User: The target is an EscE/YscE/SsaE family co-chaperone of a type III secretion needle protein: MTDKSKNDENIHLSTIEEQLIEDKDGSYRDQLLSQLFSEASRLKGLKDQGAAPEDFSKIDSLLTAVVAAMEVVDKSWKQHHGQSKA

The starting binder is a nanobody: QVQLQESGGGLVQAGGSLRLSCTTSGRTFSIGAISWFRQAPGEEREFVGAIVLSGGSTYYADSVKGRFTISRDNAKNTFYLQMNSLKTEDTAVYYCAAARKDHPFGFFIPPYWGQGTQVTVSS

In silico complex, binder last:
């Protein structure tokens, strides 16, 4: 049995990418997008609830990163499955 | 540029329904998502929901989930917010907004906004 000790430290792009490649009906993509949407909603709520002005830059950066992650997930799924339809 | 025009606001009794429209014009081919926001007096603008045009996925704030539905008409120039089971706390100015096609998940921080339409829910 091969030990995968590297998987314990951070989510590896190859692990997520492998699951997106196997995700023919888009269920895993939709699950990831739902989770990322929940995080984006939480960050937006923190900013809208009157976070201190000095924290706005950090919250904006995190929100931008979460939105970018949603775009990467969707584009990666389309790249692996849209190409198969050509 | 993209232009957005909301319509269909008005006065409605609690428990009632109302359908808002968002008509898009200009460079509509550059739109990747349509979102709805609302702002009550003295409060921050609140995300209500969004539709991503590619694939048609919808996203809703927890406060409206199950009561509000976003849809698109067959001509694809108009988007709807169907609001059912309205409550007095749904009273607000409602805005539609658009995200760019190349960044459709920017529907939380959209660059394009309509002027808003007033919805008033009376008890």
């Amino acid at each position: 049995m091969t030990d995968k000790s590297k998987n314990d430290e951070n989510i590896h792009l190859s692990t997520i990418e492998e699951q997106l490649i196997e995700d023919k009906d888009g269920s895993y993509r939709d699950q990831l997008l739902s989770q990322l949407f929940s995080e984006a909603s939480r960050l937006k709520g923190l900013k809208d609830q009157g976070a201190a002005p000095e924290d706005f830059s950090k919250i904006d950066s995190l929100l931008t990163a979460v939105v970018a992650a949603m775009e990467v997930v969707d584009k990666s799924w389309k790249q692996h499955h849209g190409q198969s339809k050509a | 540029q993209v232009q957005l025009q909301e319509s269909g606001g008005g006065l409605v009794q609690a428990g009632g329904s109302l359908r808002l429209s968002c008509t898009t014009s200009g460079r509509t081919f550059s739109i990747g998502a349509i979102s709805w926001f609302r702002q009550a007096p003295g409060e921050e603008r609140e995300f209500v929901g969004a539709i991503v045009l590619s694939g048609g996925s919808t996203y809703y704030a927890d406060s409206v989930k199950g009561r509000f539905t976003i849809s698109r008409d067959n001509a694809k120039n108009t988007f709807y917010l169907q609001m059912n089971s309205l409550k007095t706390e749904d009273t607000a100015v409602y805005y539609c907004a658009a995200a760019r096609k190349d960044h459709p998940f920017g529907f939380f921080i959209p660059p394009y906004w309509g002027q808003g339409t007033q919805v008033t829910v009376s008890s």

Where do they meet?

Expert: On the target's helices. Numbering each chain sequentially, binder Phe47, Tyr59, Phe107 and Phe108 gather around target Phe37, while binder Phe105, in the CDR3 loop, lies against target Leu33, Met70, Glu71 and Asp74. All structures and binding effects here come from computational prediction, not from laboratory measurement.

User: Would Ala33Ser with Phe105Tyr hurt how the binder sticks?

Expert: No, the pair is predicted to help, and this mutant becomes the parent, the best design so far. Tyr105 keeps the old ring's contacts and adds a hydrogen bond to target Asp74. Binder position 33, in CDR1, makes no lasting contact either way. The tyrosine hydroxyl is a plausible cause, but neither replacement is tested alone.

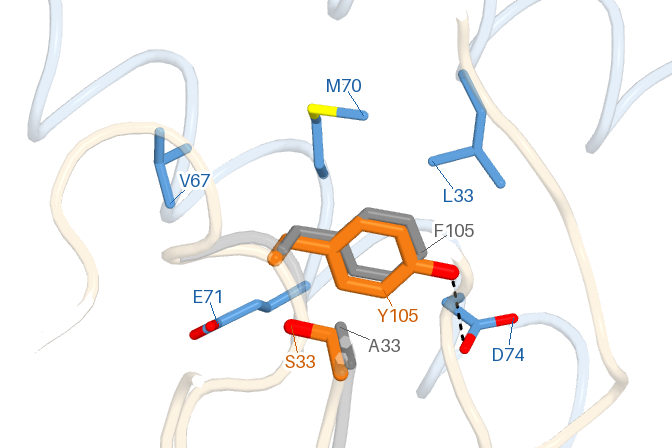
Phe105Tyr and Ala33Ser, old side chains in gray and new in orange, with target Leu33, Met70, Glu71 and Asp74 in blue. Here and below, any dashes link polar atoms that lie close in one sampled model; some don't hold up in repeat predictions, and the text doesn't count them.

User: Does Tyr105Arg with Phe107Leu hurt binding?

Expert: Yes, predicted binding suffers badly. The mutant gives up rings that touch target Leu33, Met70 and Phe37, and it cannot be placed reliably. Charged arginine probably suits this greasy surface poorly, though the leucine may also contribute.

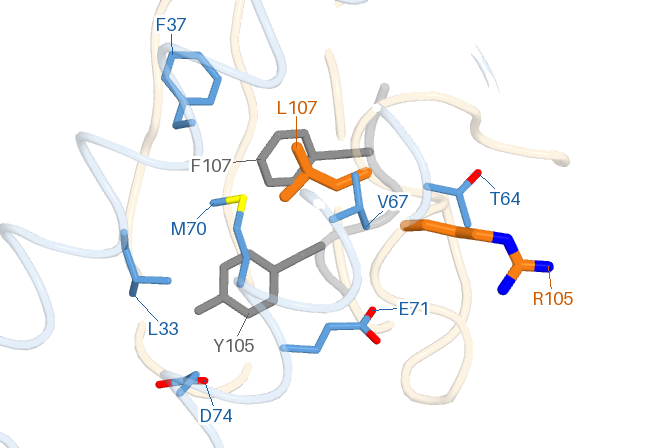
Tyr105Arg and Phe107Leu laid onto the parent's pose, with target Leu33, Phe37 and Met70.

User: How does binding shift, if at all, with Tyr105Ile?

Expert: It is predicted to shift sharply downward, with no dependable pose. Isoleucine is hydrophobic, but presumably too short and branched to span target Leu33, Met70 and Glu71, and its side chain cannot hydrogen-bond to Asp74.

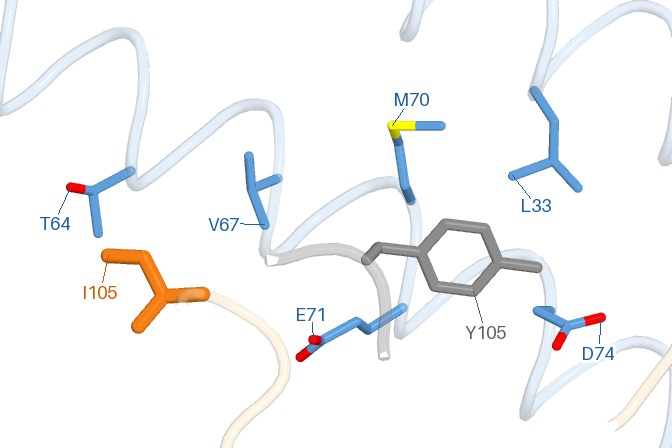
Tyr105Ile laid onto the parent's pose, with target Leu33, Met70, Glu71 and Asp74.

User: If Tyr59Leu were built, would it beat the parent?

Expert: Probably not; it is expected to fall far short. Binder Tyr59, in CDR2, rests against target Phe37 and Met70. With leucine no convincing complex emerges, suggesting that bridging those residues takes a ring's reach.

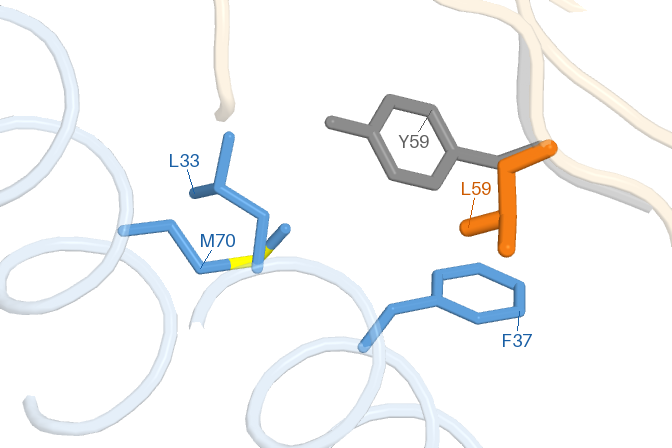
Tyr59Leu laid onto the parent's pose, with target Leu33, Phe37 and Met70.

User: Does the nanobody bind better with Tyr105Trp?

Expert: No, worse, by prediction. Tryptophan still covers target Leu33, Met70, Glu71 and Asp74, but loses the hydrogen bond to Asp74. A larger ring apparently preserves the packing without matching tyrosine's polar fit.

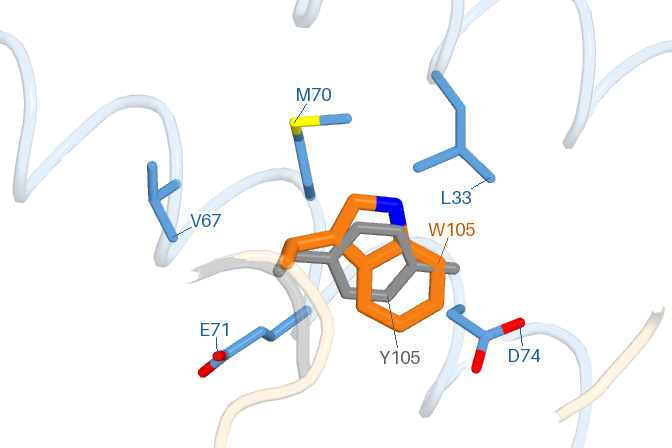
Tyr105Trp with target Leu33, Met70, Glu71 and Asp74.

User: Would Phe108Asn leave it binding any differently?

Expert: Yes, far more weakly in the model. Binder Phe108 lies across target Phe37, Ala40, Ser41 and Lys44. Small, polar asparagine likely cannot replace that nonpolar cover, and the mutant's placement is uncertain.

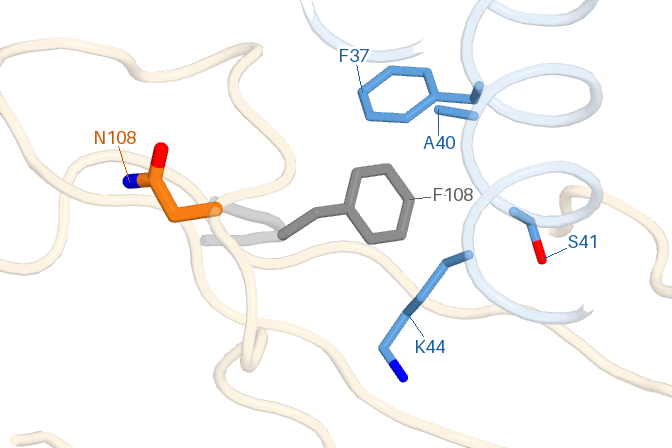
Phe108Asn with target Phe37, Ala40, Ser41 and Lys44.

User: Would Lys101Glu with Phe108Leu hurt its grip?

Expert: No, no real effect is predicted, and the parent stays. Binder position 101, in CDR3, has no stable contact with either charge. Leu108 keeps only target Ala40 among the ring's partners, so a smaller hydrophobic side chain may suffice, unless the charge reversal masks a loss.

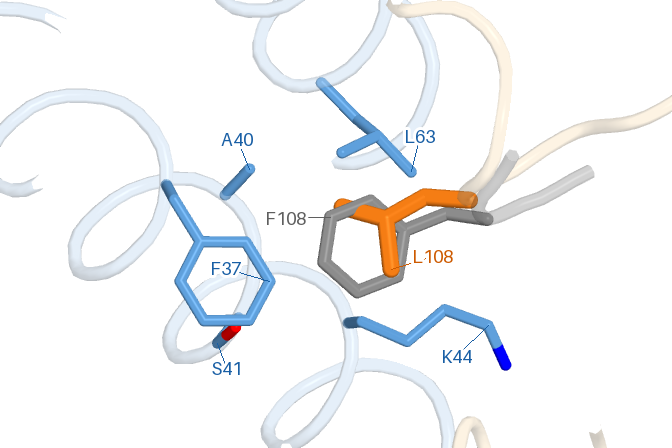
Phe108Leu with target Phe37, Ala40, Ser41 and Lys44.

User: Does Ile109Tyr hurt binding?

Expert: No, it is predicted to help, and this mutant becomes the parent. In CDR3, Ile109 only grazes target Lys47 and Leu63, whereas tyrosine settles against Leu63. The longer side chain seems to reach hydrophobic surface that isoleucine largely misses.

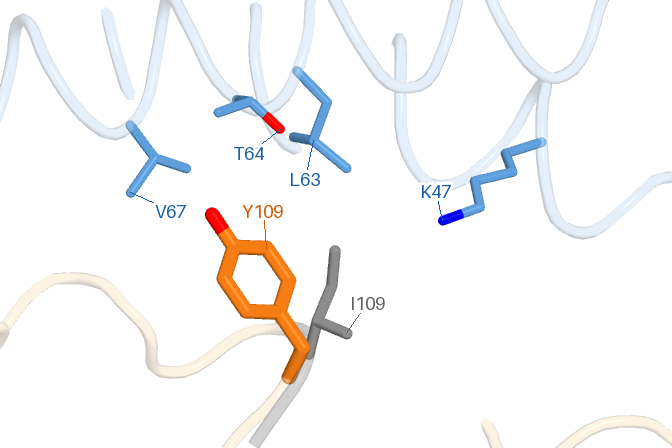
Ile109Tyr with target Lys47, Leu63, Thr64 and Val67.

User: Which way, if any, does binding move with Tyr59Val and Tyr105His?

Expert: Steeply downward, the model predicts, with no trustworthy pose. The parent's two tyrosines together cover target Leu33, Phe37 and Met70, and Tyr105's hydrogen bond is now a backbone one to target Glu71. Shrinking both side chains probably strips away too much packing.

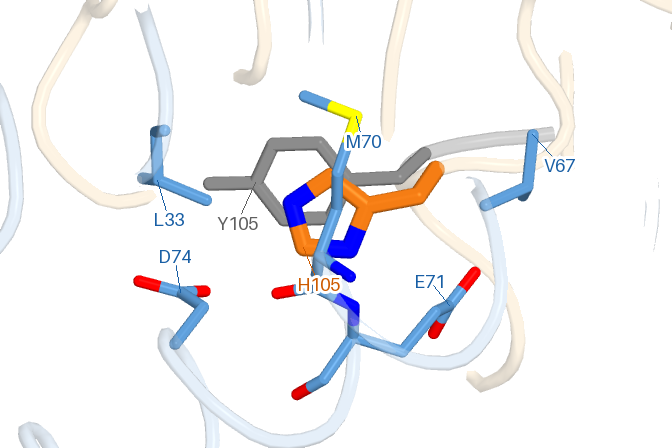
Tyr105His laid onto the parent's pose, with target Leu33, Met70 and Glu71.

User: Would a mutant with Pro104Ala and Tyr105His outdo the parent?

Expert: Probably not; it is predicted to fall short, and the binder shifts. His105 leaves the target's Met70 patch for Leu63, Thr64 and Val67, hydrogen-bonding to Asp60 and Thr64. Binder position 104 brushes target Thr64 instead of Glu71. Binder Ser54 loses its hydrogen bond to target Lys78, while binder Ser57 gains one to target Asp74. The new contacts apparently do not repay those lost.

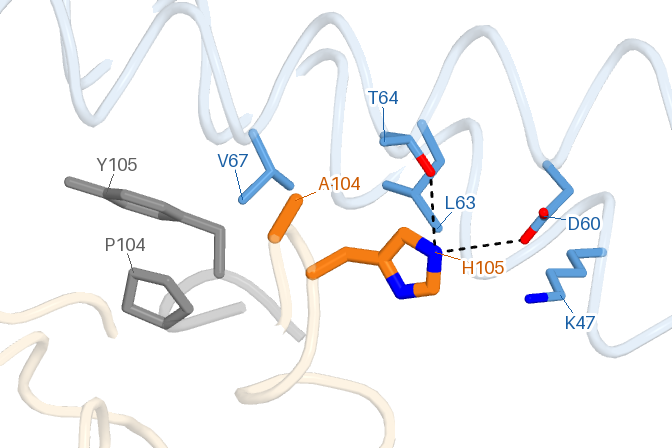
Tyr105His and Pro104Ala, the parent laid onto the new pose, with target Asp60, Leu63, Thr64 and Val67.

User: Is binding better with Ala99Thr and His103Lys?

Expert: Yes, predicted binding improves, and both CDR3 replacements join the parent. Position 99 still has no persistent contact, and 103 only skims target Glu71 before and after. Binder Phe108 gains contact with target Leu63. Lysine's attraction to the glutamate or a subtle loop adjustment could help, but the contacts do not settle the cause.

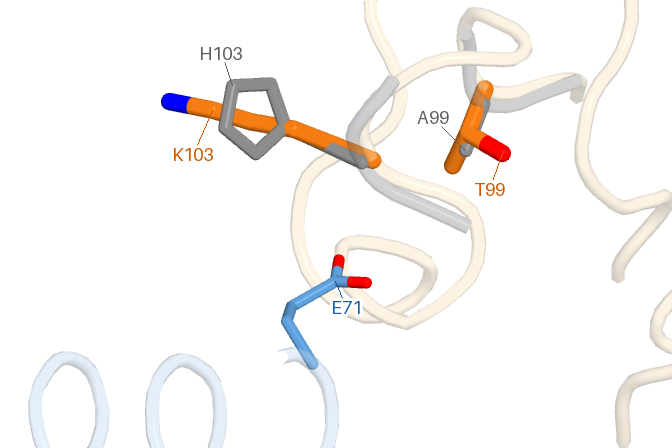
His103Lys and Ala99Thr with target Glu71.

User: Would Tyr105Gln with Phe107Met make any difference?

Expert: Yes, computed binding is much weaker, and no reliable arrangement appears. Flexible chains replace the rings lying on target Leu33, Met70 and Phe37, probably sacrificing broad, rigid packing surfaces.

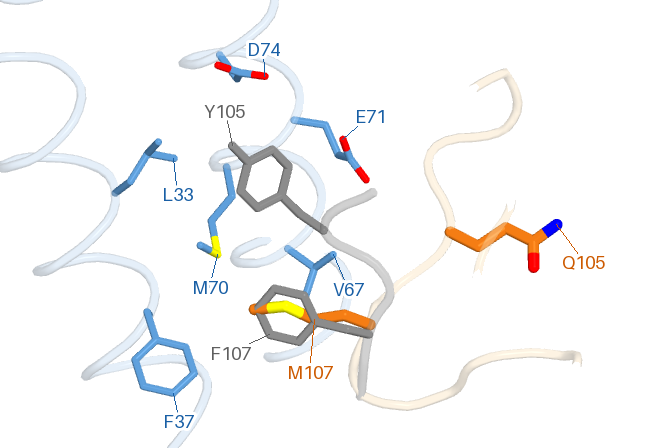
Tyr105Gln and Phe107Met laid onto the parent's pose, with target Leu33, Phe37 and Met70.

User: Would the reversal Tyr109Ile hurt how it sticks?

Expert: Yes, it is predicted to hurt a great deal. In this parent, Tyr109 touches target Lys44 and Leu63 and hydrogen-bonds to Lys47. Isoleucine holds none of these, and a contact gained between binder Glu44 and target Asp48 does not compensate. Both ring and hydroxyl seem useful here.

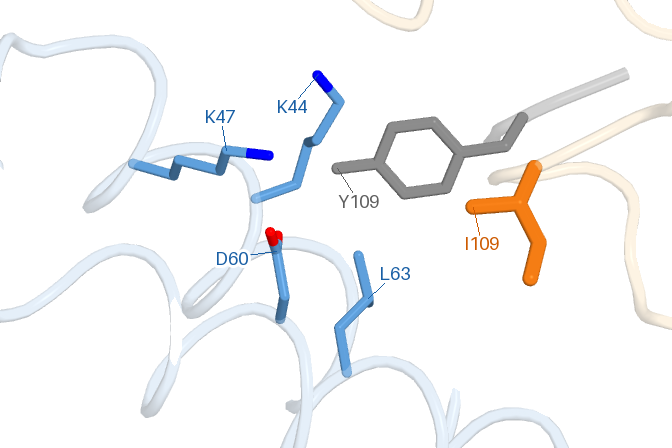
Tyr109Ile with target Lys44, Lys47 and Leu63.

User: Does Lys103Arg with Tyr109Gly harm binding?

Expert: Yes, severely, according to the prediction, which finds no credible pose. Arginine keeps the positive charge near target Glu71, while glycine removes the side chain meeting target Lys44, Lys47 and Leu63 and may loosen the loop. Glycine is the likelier cause, though it is not isolated.

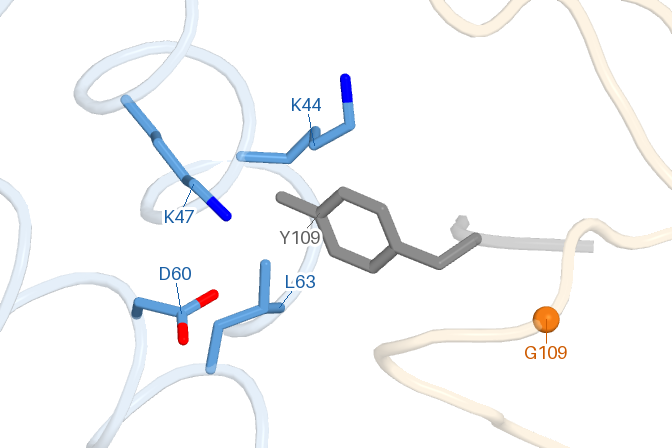
Tyr109Gly laid onto the parent's pose, with target Lys44, Lys47 and Leu63.

User: How does binding respond to Tyr105Asn with Phe108Lys?

Expert: It drops a long way in the model, and the binder sits differently. Asn105 makes a backbone hydrogen bond to target Gln31, and Lys108 merely grazes target Asp25 and Ser27. These polar residues seem ill-suited to the target's Leu33, Phe37 and Met70 surface that the rings cover.

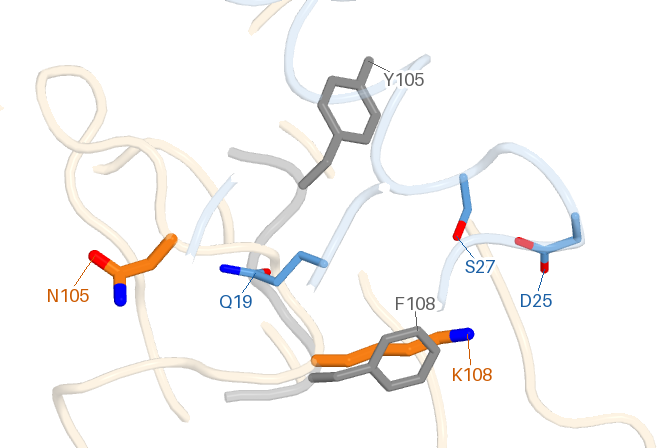
Tyr105Asn and Phe108Lys, the parent laid onto the new pose, with target Gln19, Asp25 and Ser27.

User: Assuming Tyr59Asn with Tyr105Asn were built, would it beat the parent?

Expert: Probably not; it is predicted to trail far behind, without a well-defined pose. Both tyrosines contact target Met70, with Phe37 and Leu33 alongside, and asparagines are likely too short and polar to cover that patch.

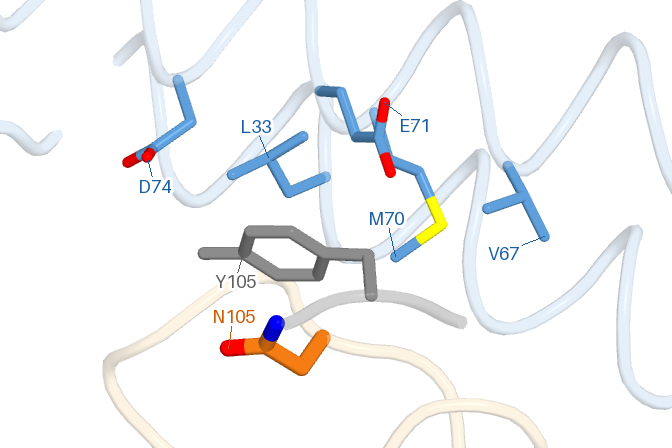
Tyr105Asn with target Leu33, Met70, Glu71 and Asp74.

User: Does it bind better with Pro104Ala and Tyr109Leu?

Expert: No, modelled binding is worse. Ala104 gains a backbone hydrogen bond to target Glu71, which proline only brushes. But Leu109 trades tyrosine's packing and hydrogen bond for a faint touch on target Lys47, and binder Phe108 loses target Leu63. Those losses appear to outweigh the gain.

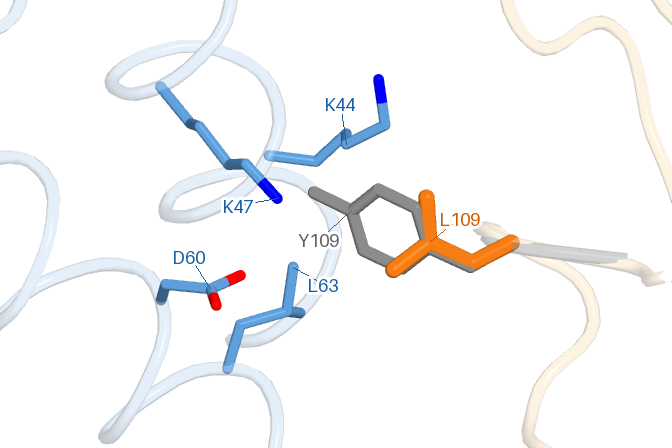
Tyr109Leu with target Lys44, Lys47 and Leu63.

User: Would Tyr59Phe with Phe108Thr bind any differently from the parent?

Expert: Yes, it is expected to bind far more weakly, and its position is unresolved. Phe59 retains the ring that meets target Phe37 and Met70 in the parent, while Thr108 removes the one spanning target Phe37, Ala40 and Leu63. Threonine looks the more disruptive, but the missing hydroxyl at 59 could matter too.

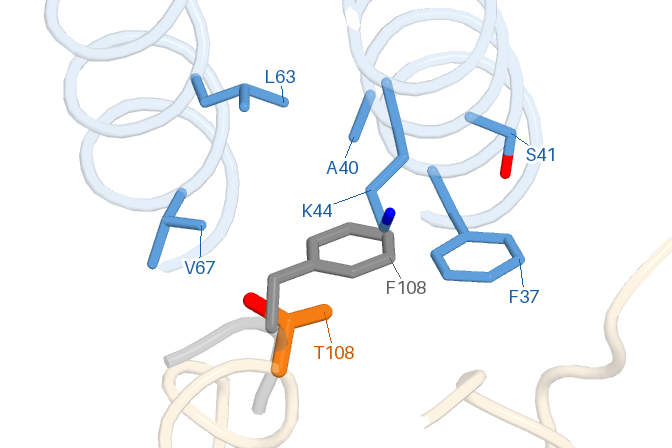
Phe108Thr with target Phe37, Ala40, Lys44 and Leu63.

User: Which design comes out best overall?

Expert: The one carrying Ala33Ser, Ala99Thr, His103Lys, Phe105Tyr and Ile109Tyr. It is predicted to bind far better than the start, with a confidently modelled interface.

Its sequence is: QVQLQESGGGLVQAGGSLRLSCTTSGRTFSIGSISWFRQAPGEEREFVGAIVLSGGSTYYADSVKGRFTISRDNAKNTFYLQMNSLKTEDTAVYYCAATRKDKPYGFFYPPYWGQGTQVTVSS

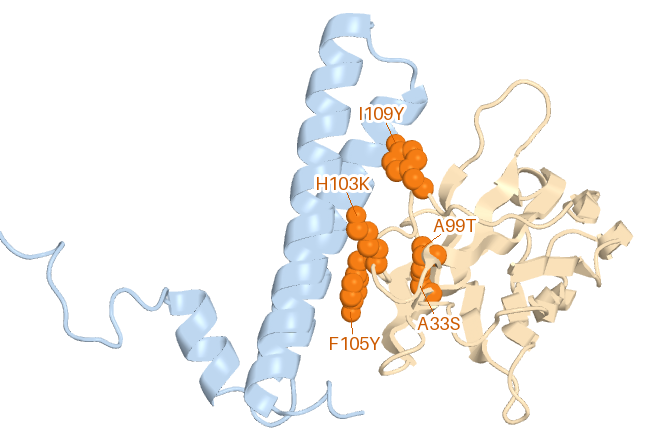
The final complex, target in pale blue and binder in pale orange, with side chains that differ from the start as orange spheres.

User: What does this target want from a binder?

Expert: The predictions favor aromatic cover over target Leu33, Phe37, Met70 and Leu63, with hydrogen bonds at the edges. On the binder, tyrosine does best at 105, ahead of tryptophan and far ahead of isoleucine. Tyrosine is also favored at 109, where it reaches target Leu63 and bonds to Lys47. Binder position 59 prefers tyrosine to leucine, and 108 favors a hydrophobic side chain, phenylalanine or possibly leucine.

Binder Phe47 and Phe107 complete the cluster around target Phe37, and binder Ser54 bonds to target Lys78, though none is tested alone. The binder's Ser33, Thr99 and Lys103 arrive in favorable pairs, so their individual worth is unknown.

The predictions argue against trading the binder's rings at 59, 105, 108 and 109 for small polar or charged side chains, and against aliphatic substitutes at 59, 105 and 109.